The target is TusC, a sulfurtransferase complex subunit from Halieaceae.

Target sequence: MASDTPKASGQAEPPRLLLVTRSPPYGSSLARSALDTALAAAAFDMAPALLFLDHGVLQLLPQQEGAASETRSHGKVLDSLPLYDIDRIYVDAAALLHFGLQDMPLPAAAEVVDSTGIRALLEGCDHILSF

Starting nanobody, numbered sequentially along the chain: EVQLVESGGGLVQAGGSLRLFCAASGFTVSDNLMAWLRQAPGKRREWVATIFPDGDTFYADSVKDRFTISRDNAKNTVSLQMNSLKPEDTAIYFCARGDGGGVINTEYGYDYWGQGTQVTVSS

Predicted structure:
Amino acid sequence: MASDTPKASGQAEPPRLLLVTRSPPYGSSLARSALDTALAAAAFDMAPALLFLDHGVLQLLPQQEGAASETRSHGKVLDSLPLYDIDRIYVDAAALLHFGLQDMPLPAAAEVVDSTGIRALLEGCDHILSF
Amino acid sequence: EVQLVESGGGLVQAGGSLRLFCAASGFTVSDNLMAWLRQAPGKRREWVATIFPDGDTFYADSVKDRFTISRDNAKNTVSLQMNSLKPEDTAIYFCARGDGGGVINTEYGYDYWGQGTQVTVSS
């Protein structure tokens, strides 16, 4: 017997500020700029959300021994985001599949979204910054 | 009328296997995100696995390499093959349909639930 149950409570409003990060953690400063912007926005109570697209999902890989210090620093900043009340994190399902990362552990707060979810985020937010 | 009916639960010893089935009516499973979720006593409902319309699959970390979600389009059913079962897999297992909102790995991305089927894994 199935029920026609209403959607569970806790569905959040679209973020007002969405930071789209699509760059790997290496080869440029774009990935770090996205995180620095998120931290600054959180300090002004803008409640930013992060959306990891394309090569941006590579930022989420666990740090390994021998990683460049720049990459380790980036990973530590990512791990600390909940301490700054940045817990609205979205990760592109298609990008995970493309890079074979569907088995990768994700931050506890991360929501995996498909193209429909990404479109809803982009259409529903007040401001978008892309890196 | 949309309906989802789970079956195949039961008591099994740790290390054993079970296969769960979900019969769907009122819609076509291959056109939708379909998932299994589970709820252990006193805990929130936990996402287990999702199958996309194109056949791609995602799994919760706790079940990777042990569970396999699949579907049979001719019978309009979804299945969950559960191998190497552990006591912590004990839960009521629910079949669910994606709500069109595009969230994959939480209960909030799904509507229309079955009644659930109990899986109990003894040590």

All structures and changes in binding described here are predictions, not measurements.

The first mutant carries D99G in the binder's CDR3, and predicted affinity falls far below that of the starting design, the initial baseline. Asp99 only grazes target Lys7, yet with glycine the binder cannot be placed reliably on the target. So faint a contact does not explain so large a loss.

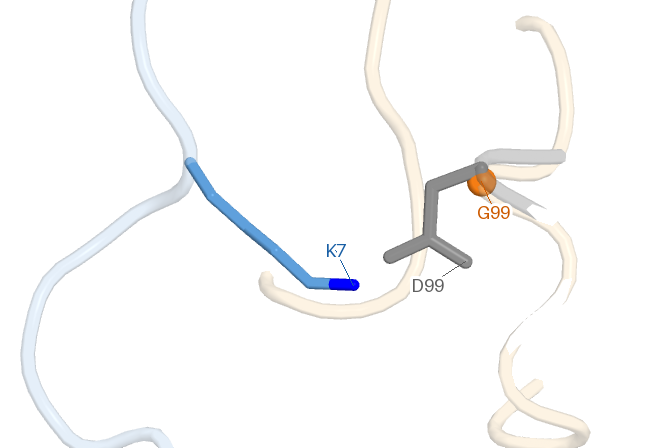
D99G laid onto the earlier pose beside target Lys7, with the old residue in gray, the new one in orange and the target in blue. Dashes in these pictures mark polar contacts in a single prediction; the text follows the consensus of the predictions, so the two can differ.

Predicted affinity following D56G, in CDR2, turns out higher, and this mutant becomes the baseline. Asp56 rests against target Leu97, which glycine hardly reaches. The gain may come from removing a charged group from beside a hydrophobic side chain.

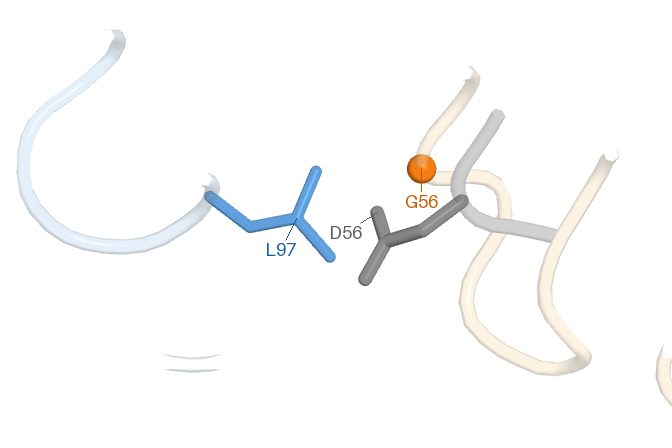
D56G beside target Leu97.

With F52Y applied in CDR2, binding is expected to be greatly reduced. Phe52 lies against target Asp114; tyrosine keeps that contact and adds target Leu97, while binder Asp111 loses touch with target Lys7. The extra hydroxyl may be hard to accommodate without shifting the binder.

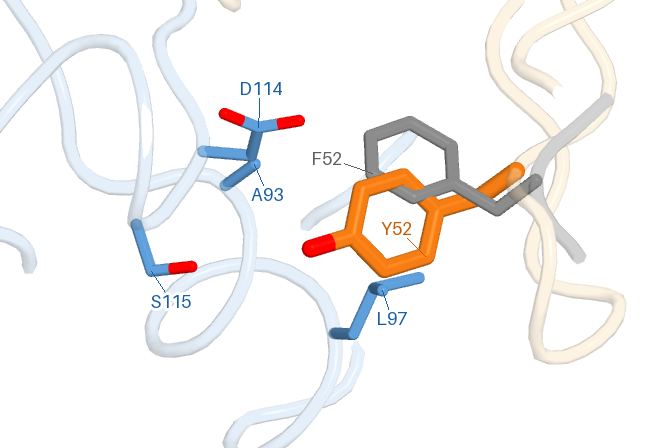
F52Y with target Ala93, Leu97, Asp114 and Ser115.

Once I104W is introduced in CDR3, the nanobody is modelled as a far weaker binder. Ile104 sits against target Val112, and their backbones are hydrogen bonded. The mutant has no dependable pose, possibly because the bulky indole keeps the backbones apart.

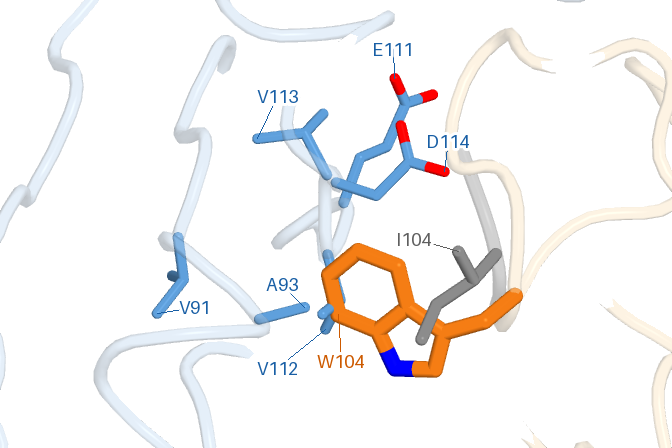
I104W laid onto the earlier pose, with target Val91, Ala93 and Glu111 to Asp114.

The next mutant carries G102P in CDR3, and computed affinity drops sharply from the baseline. Gly102 makes a main-chain hydrogen bond with the backbone of target Asp114, whereas proline leaves the binding mode uncertain. Proline lacks an amide hydrogen and restricts backbone angles, either of which could disrupt this pairing.

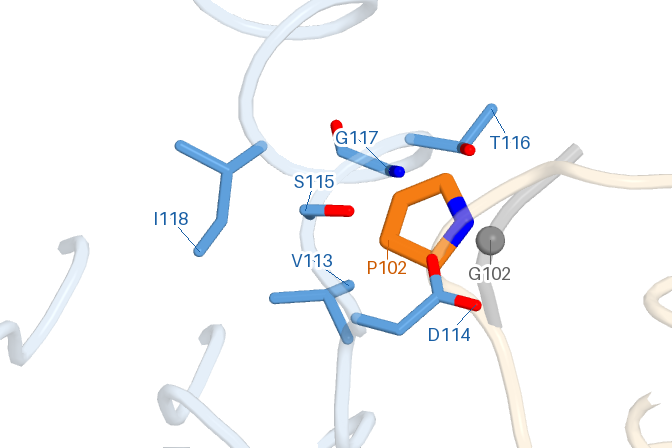
G102P laid onto the earlier pose, with target Val113 to Ile118.

Predicted affinity following D99V turns out much lower. In the current baseline, Asp99 forms a salt bridge with target Lys7. Valine makes no lasting target contact, and binder Asp111 also parts from that lysine. Together with D99G, this suggests that the carboxylate matters, whether by attracting Lys7 or by shaping CDR3.

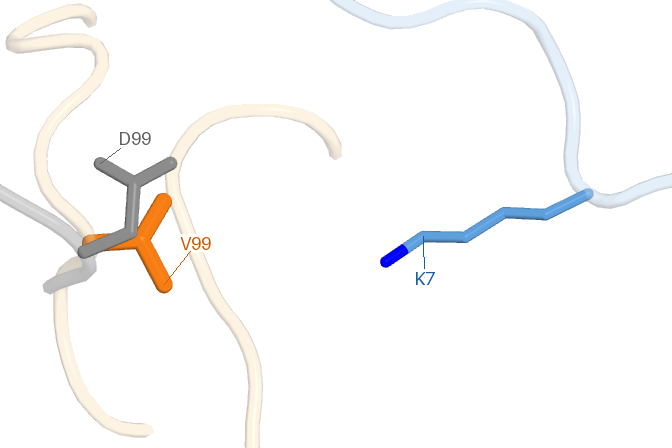
D99V beside target Lys7.

With F58L applied in CDR2, modelled binding is greatly reduced. The Phe58 ring nestles against target Ala93, Leu96, Leu97 and Gln102, a largely hydrophobic patch on a helix and a nearby loop. Leucine yields no trustworthy pose, so this baseline may depend on the ring's broader coverage.

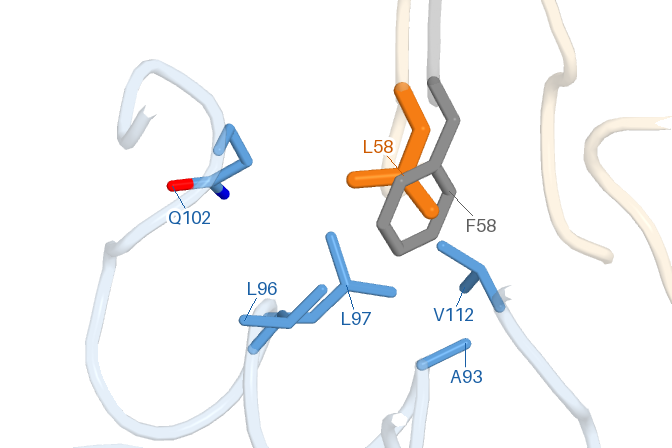
F58L with target Ala93, Leu96, Leu97, Gln102 and Val112.

Once G101T is introduced in CDR3, the nanobody is predicted to bind far more weakly. Gly101 brushes target Lys7 and Gly117, and threonine just as lightly brushes target Thr116 and Gly117. These contacts explain little; the loop may need glycine's flexibility.

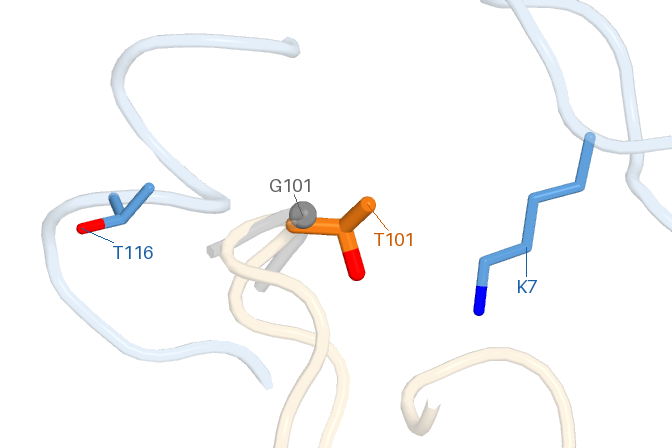
G101T with target Lys7 and Thr116.

Another mutant carries I104L, and its computed affinity is far below the baseline's. Isoleucine's contact and backbone bond with target Val112 give way to an uncertain pose. Leucine is the same size yet fares badly, as tryptophan does, so isoleucine's shape probably counts: its β-branching suits the extended backbone needed to pair with a target strand.

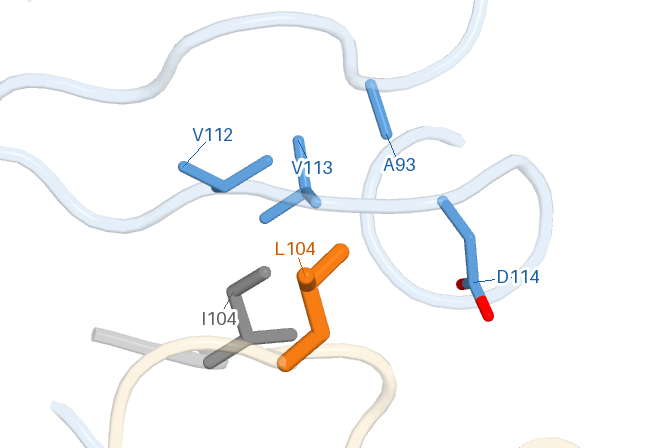
I104L with target Ala93 and Val112 to Asp114.

Expected affinity following N105E, in CDR3, turns out much lower. Asn105 hydrogen bonds to the backbone of target Ala110 and Val112 and lies against target Glu111 and Val112. No reliable complex emerges with glutamate, plausibly because its side chain cannot donate hydrogen bonds and brings a negative charge close to Glu111.

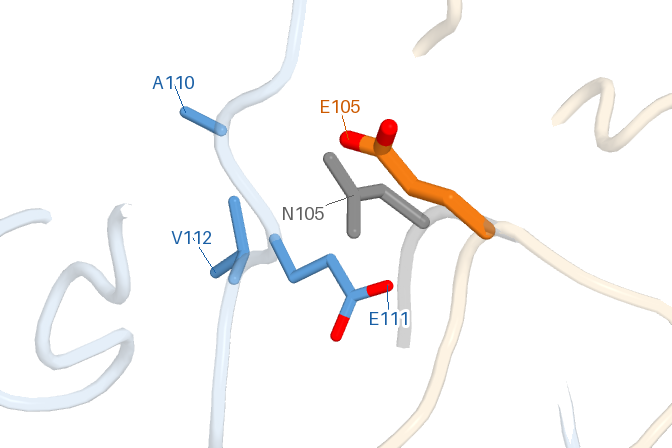
N105E laid onto the earlier pose, with target Ala110, Glu111 and Val112.

With G102V applied, predicted binding is severely reduced. Where glycine pairs with the backbone of target Asp114, valine leaves the binder without a settled position. Unlike proline, valine keeps its amide hydrogen, so crowding or restricted backbone angles are the likelier shared cause.

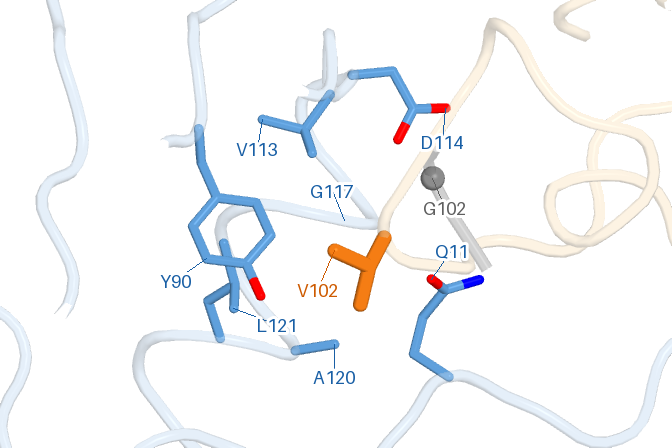
G102V with nearby target residues, including Val113, Asp114 and Gly117.

Once Y108R is introduced in CDR3, the nanobody is modelled as a tighter binder. Tyr108 simply leans on target Gly10. Arginine hydrogen bonds to that residue's backbone, touches target Ala12 and forms a salt bridge with target Glu111. A long, positive side chain seems well suited to reaching this acidic strand residue. The baseline is now D56G/Y108R.

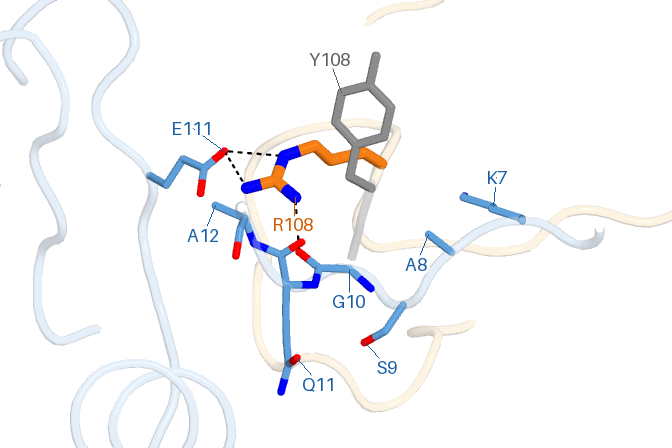
Y108R with target Lys7 to Ala12 and Glu111.

The next mutant carries F58Y, and computed affinity decreases steeply relative to this baseline. Tyrosine keeps target Gln102 and reaches target Val112, but gives up phenylalanine's contacts with Ala93, Leu96 and Leu97 on the target helix. The hydroxyl may steer the ring off that hydrophobic patch. Binder Ile104 gains contacts with target Val113 and Asp114, evidently without making up the loss.

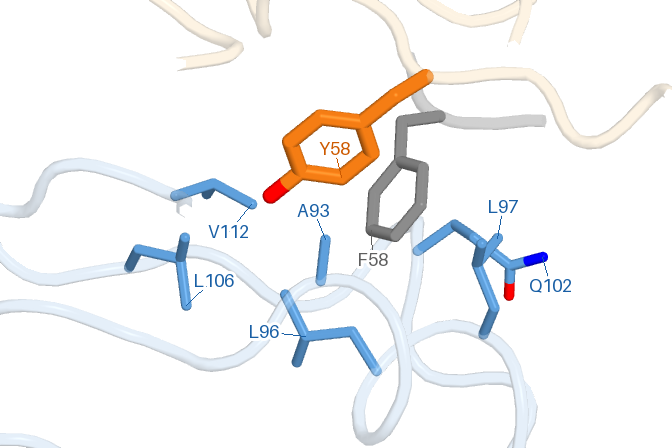
F58Y with target Ala93, Leu96, Leu97, Gln102, Leu106 and Val112.

Predicted affinity following F58L, now made alongside Arg108, turns out about unchanged, and the baseline keeps Phe58. Leucine holds target Leu97 and Gln102 but loses Ala93 and Leu96. Elsewhere, binder Phe52 moves from target Asp114 to Leu97, and binder Ile104 gains target Val113 and Asp114. Binder Val103 and Arg108 let go of target Glu111 and Ala12, respectively. The same replacement is very costly before Y108R, so the arginine may anchor the binder well enough to tolerate a smaller hydrophobic residue here.

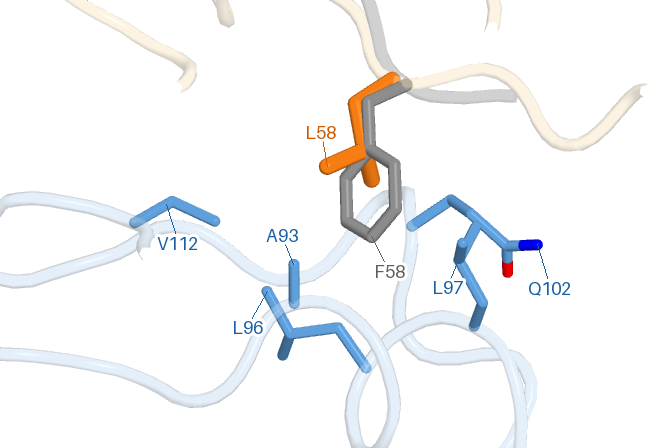
F58L with target Ala93, Leu96, Leu97, Gln102 and Val112.

With G102V applied to this baseline, binding is again expected to be greatly reduced. Glycine's backbone bond to target Asp114 gives way to an unresolved pose. Whatever tolerance Arg108 brings does not appear to extend to this position.

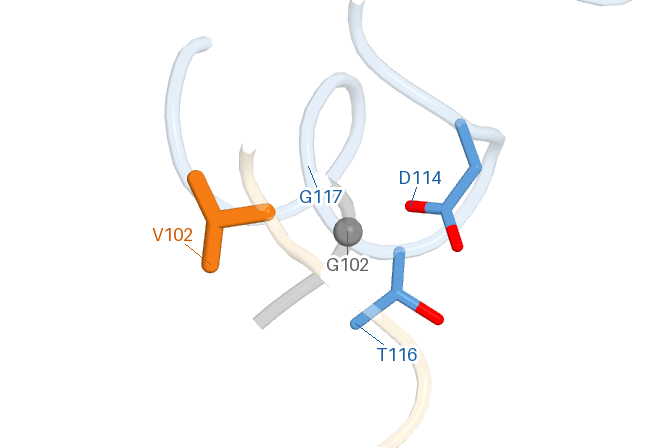
G102V with target Asp114, Thr116 and Gly117.

Once F52L is introduced, the nanobody is predicted to bind more tightly, and the replacement is kept. Phe52 contacts target Ala93 and Asp114 in the baseline, whereas leucine only skims target Leu97. Further away, binder Tyr112 and Trp113 gain contacts with target Ala2 and Ser3, respectively. Local contacts do not explain the gain, but given the poor result with tyrosine, a smaller side chain may let the whole binder settle better.

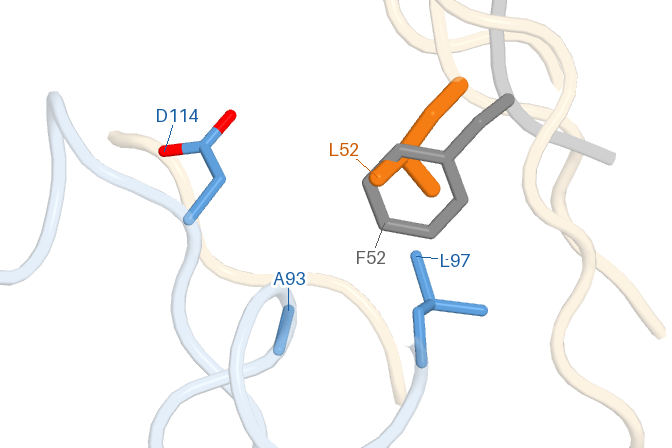
F52L with target Ala93, Leu97 and Asp114.

The highest-ranked design is F52L/D56G/Y108R, which has a confidently modelled interface and is predicted to bind far better than the starting nanobody.

Its sequence: EVQLVESGGGLVQAGGSLRLFCAASGFTVSDNLMAWLRQAPGKRREWVATILPDGGTFYADSVKDRFTISRDNAKNTVSLQMNSLKPEDTAIYFCARGDGGGVINTERGYDYWGQGTQVTVSS

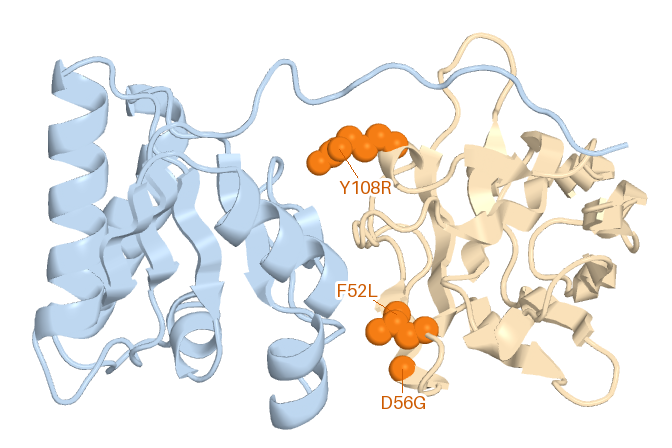
The final complex, with the target in pale blue, the binder in pale orange and the side chains that differ from the start as orange spheres.

Against TusC, the predictions favor a CDR3 that pairs with the target backbone from Ala110 to Asp114. On the binder, this calls for glycine at 102, β-branched isoleucine at 104 and a hydrogen-bonding asparagine at 105, supported by glycine at 101. Complementary charges are favored on either side: Asp99 near target Lys7, and Arg108 against target Glu111. Binder Tyr110 to Trp113 also engage the target's N-terminal segment, though no replacement tests them.

In CDR2, the predictions favor a hydrophobic residue at 58 against the target helix around Leu97, with phenylalanine the safer choice and leucine tolerated only alongside Arg108. They prefer leucine to an aromatic ring at 52, and glycine to aspartate at 56. They argue against tyrosine at 52 or 58, losing the acid at 99, larger residues at 101 or 102, a reshaped side chain at 104 and glutamate at 105.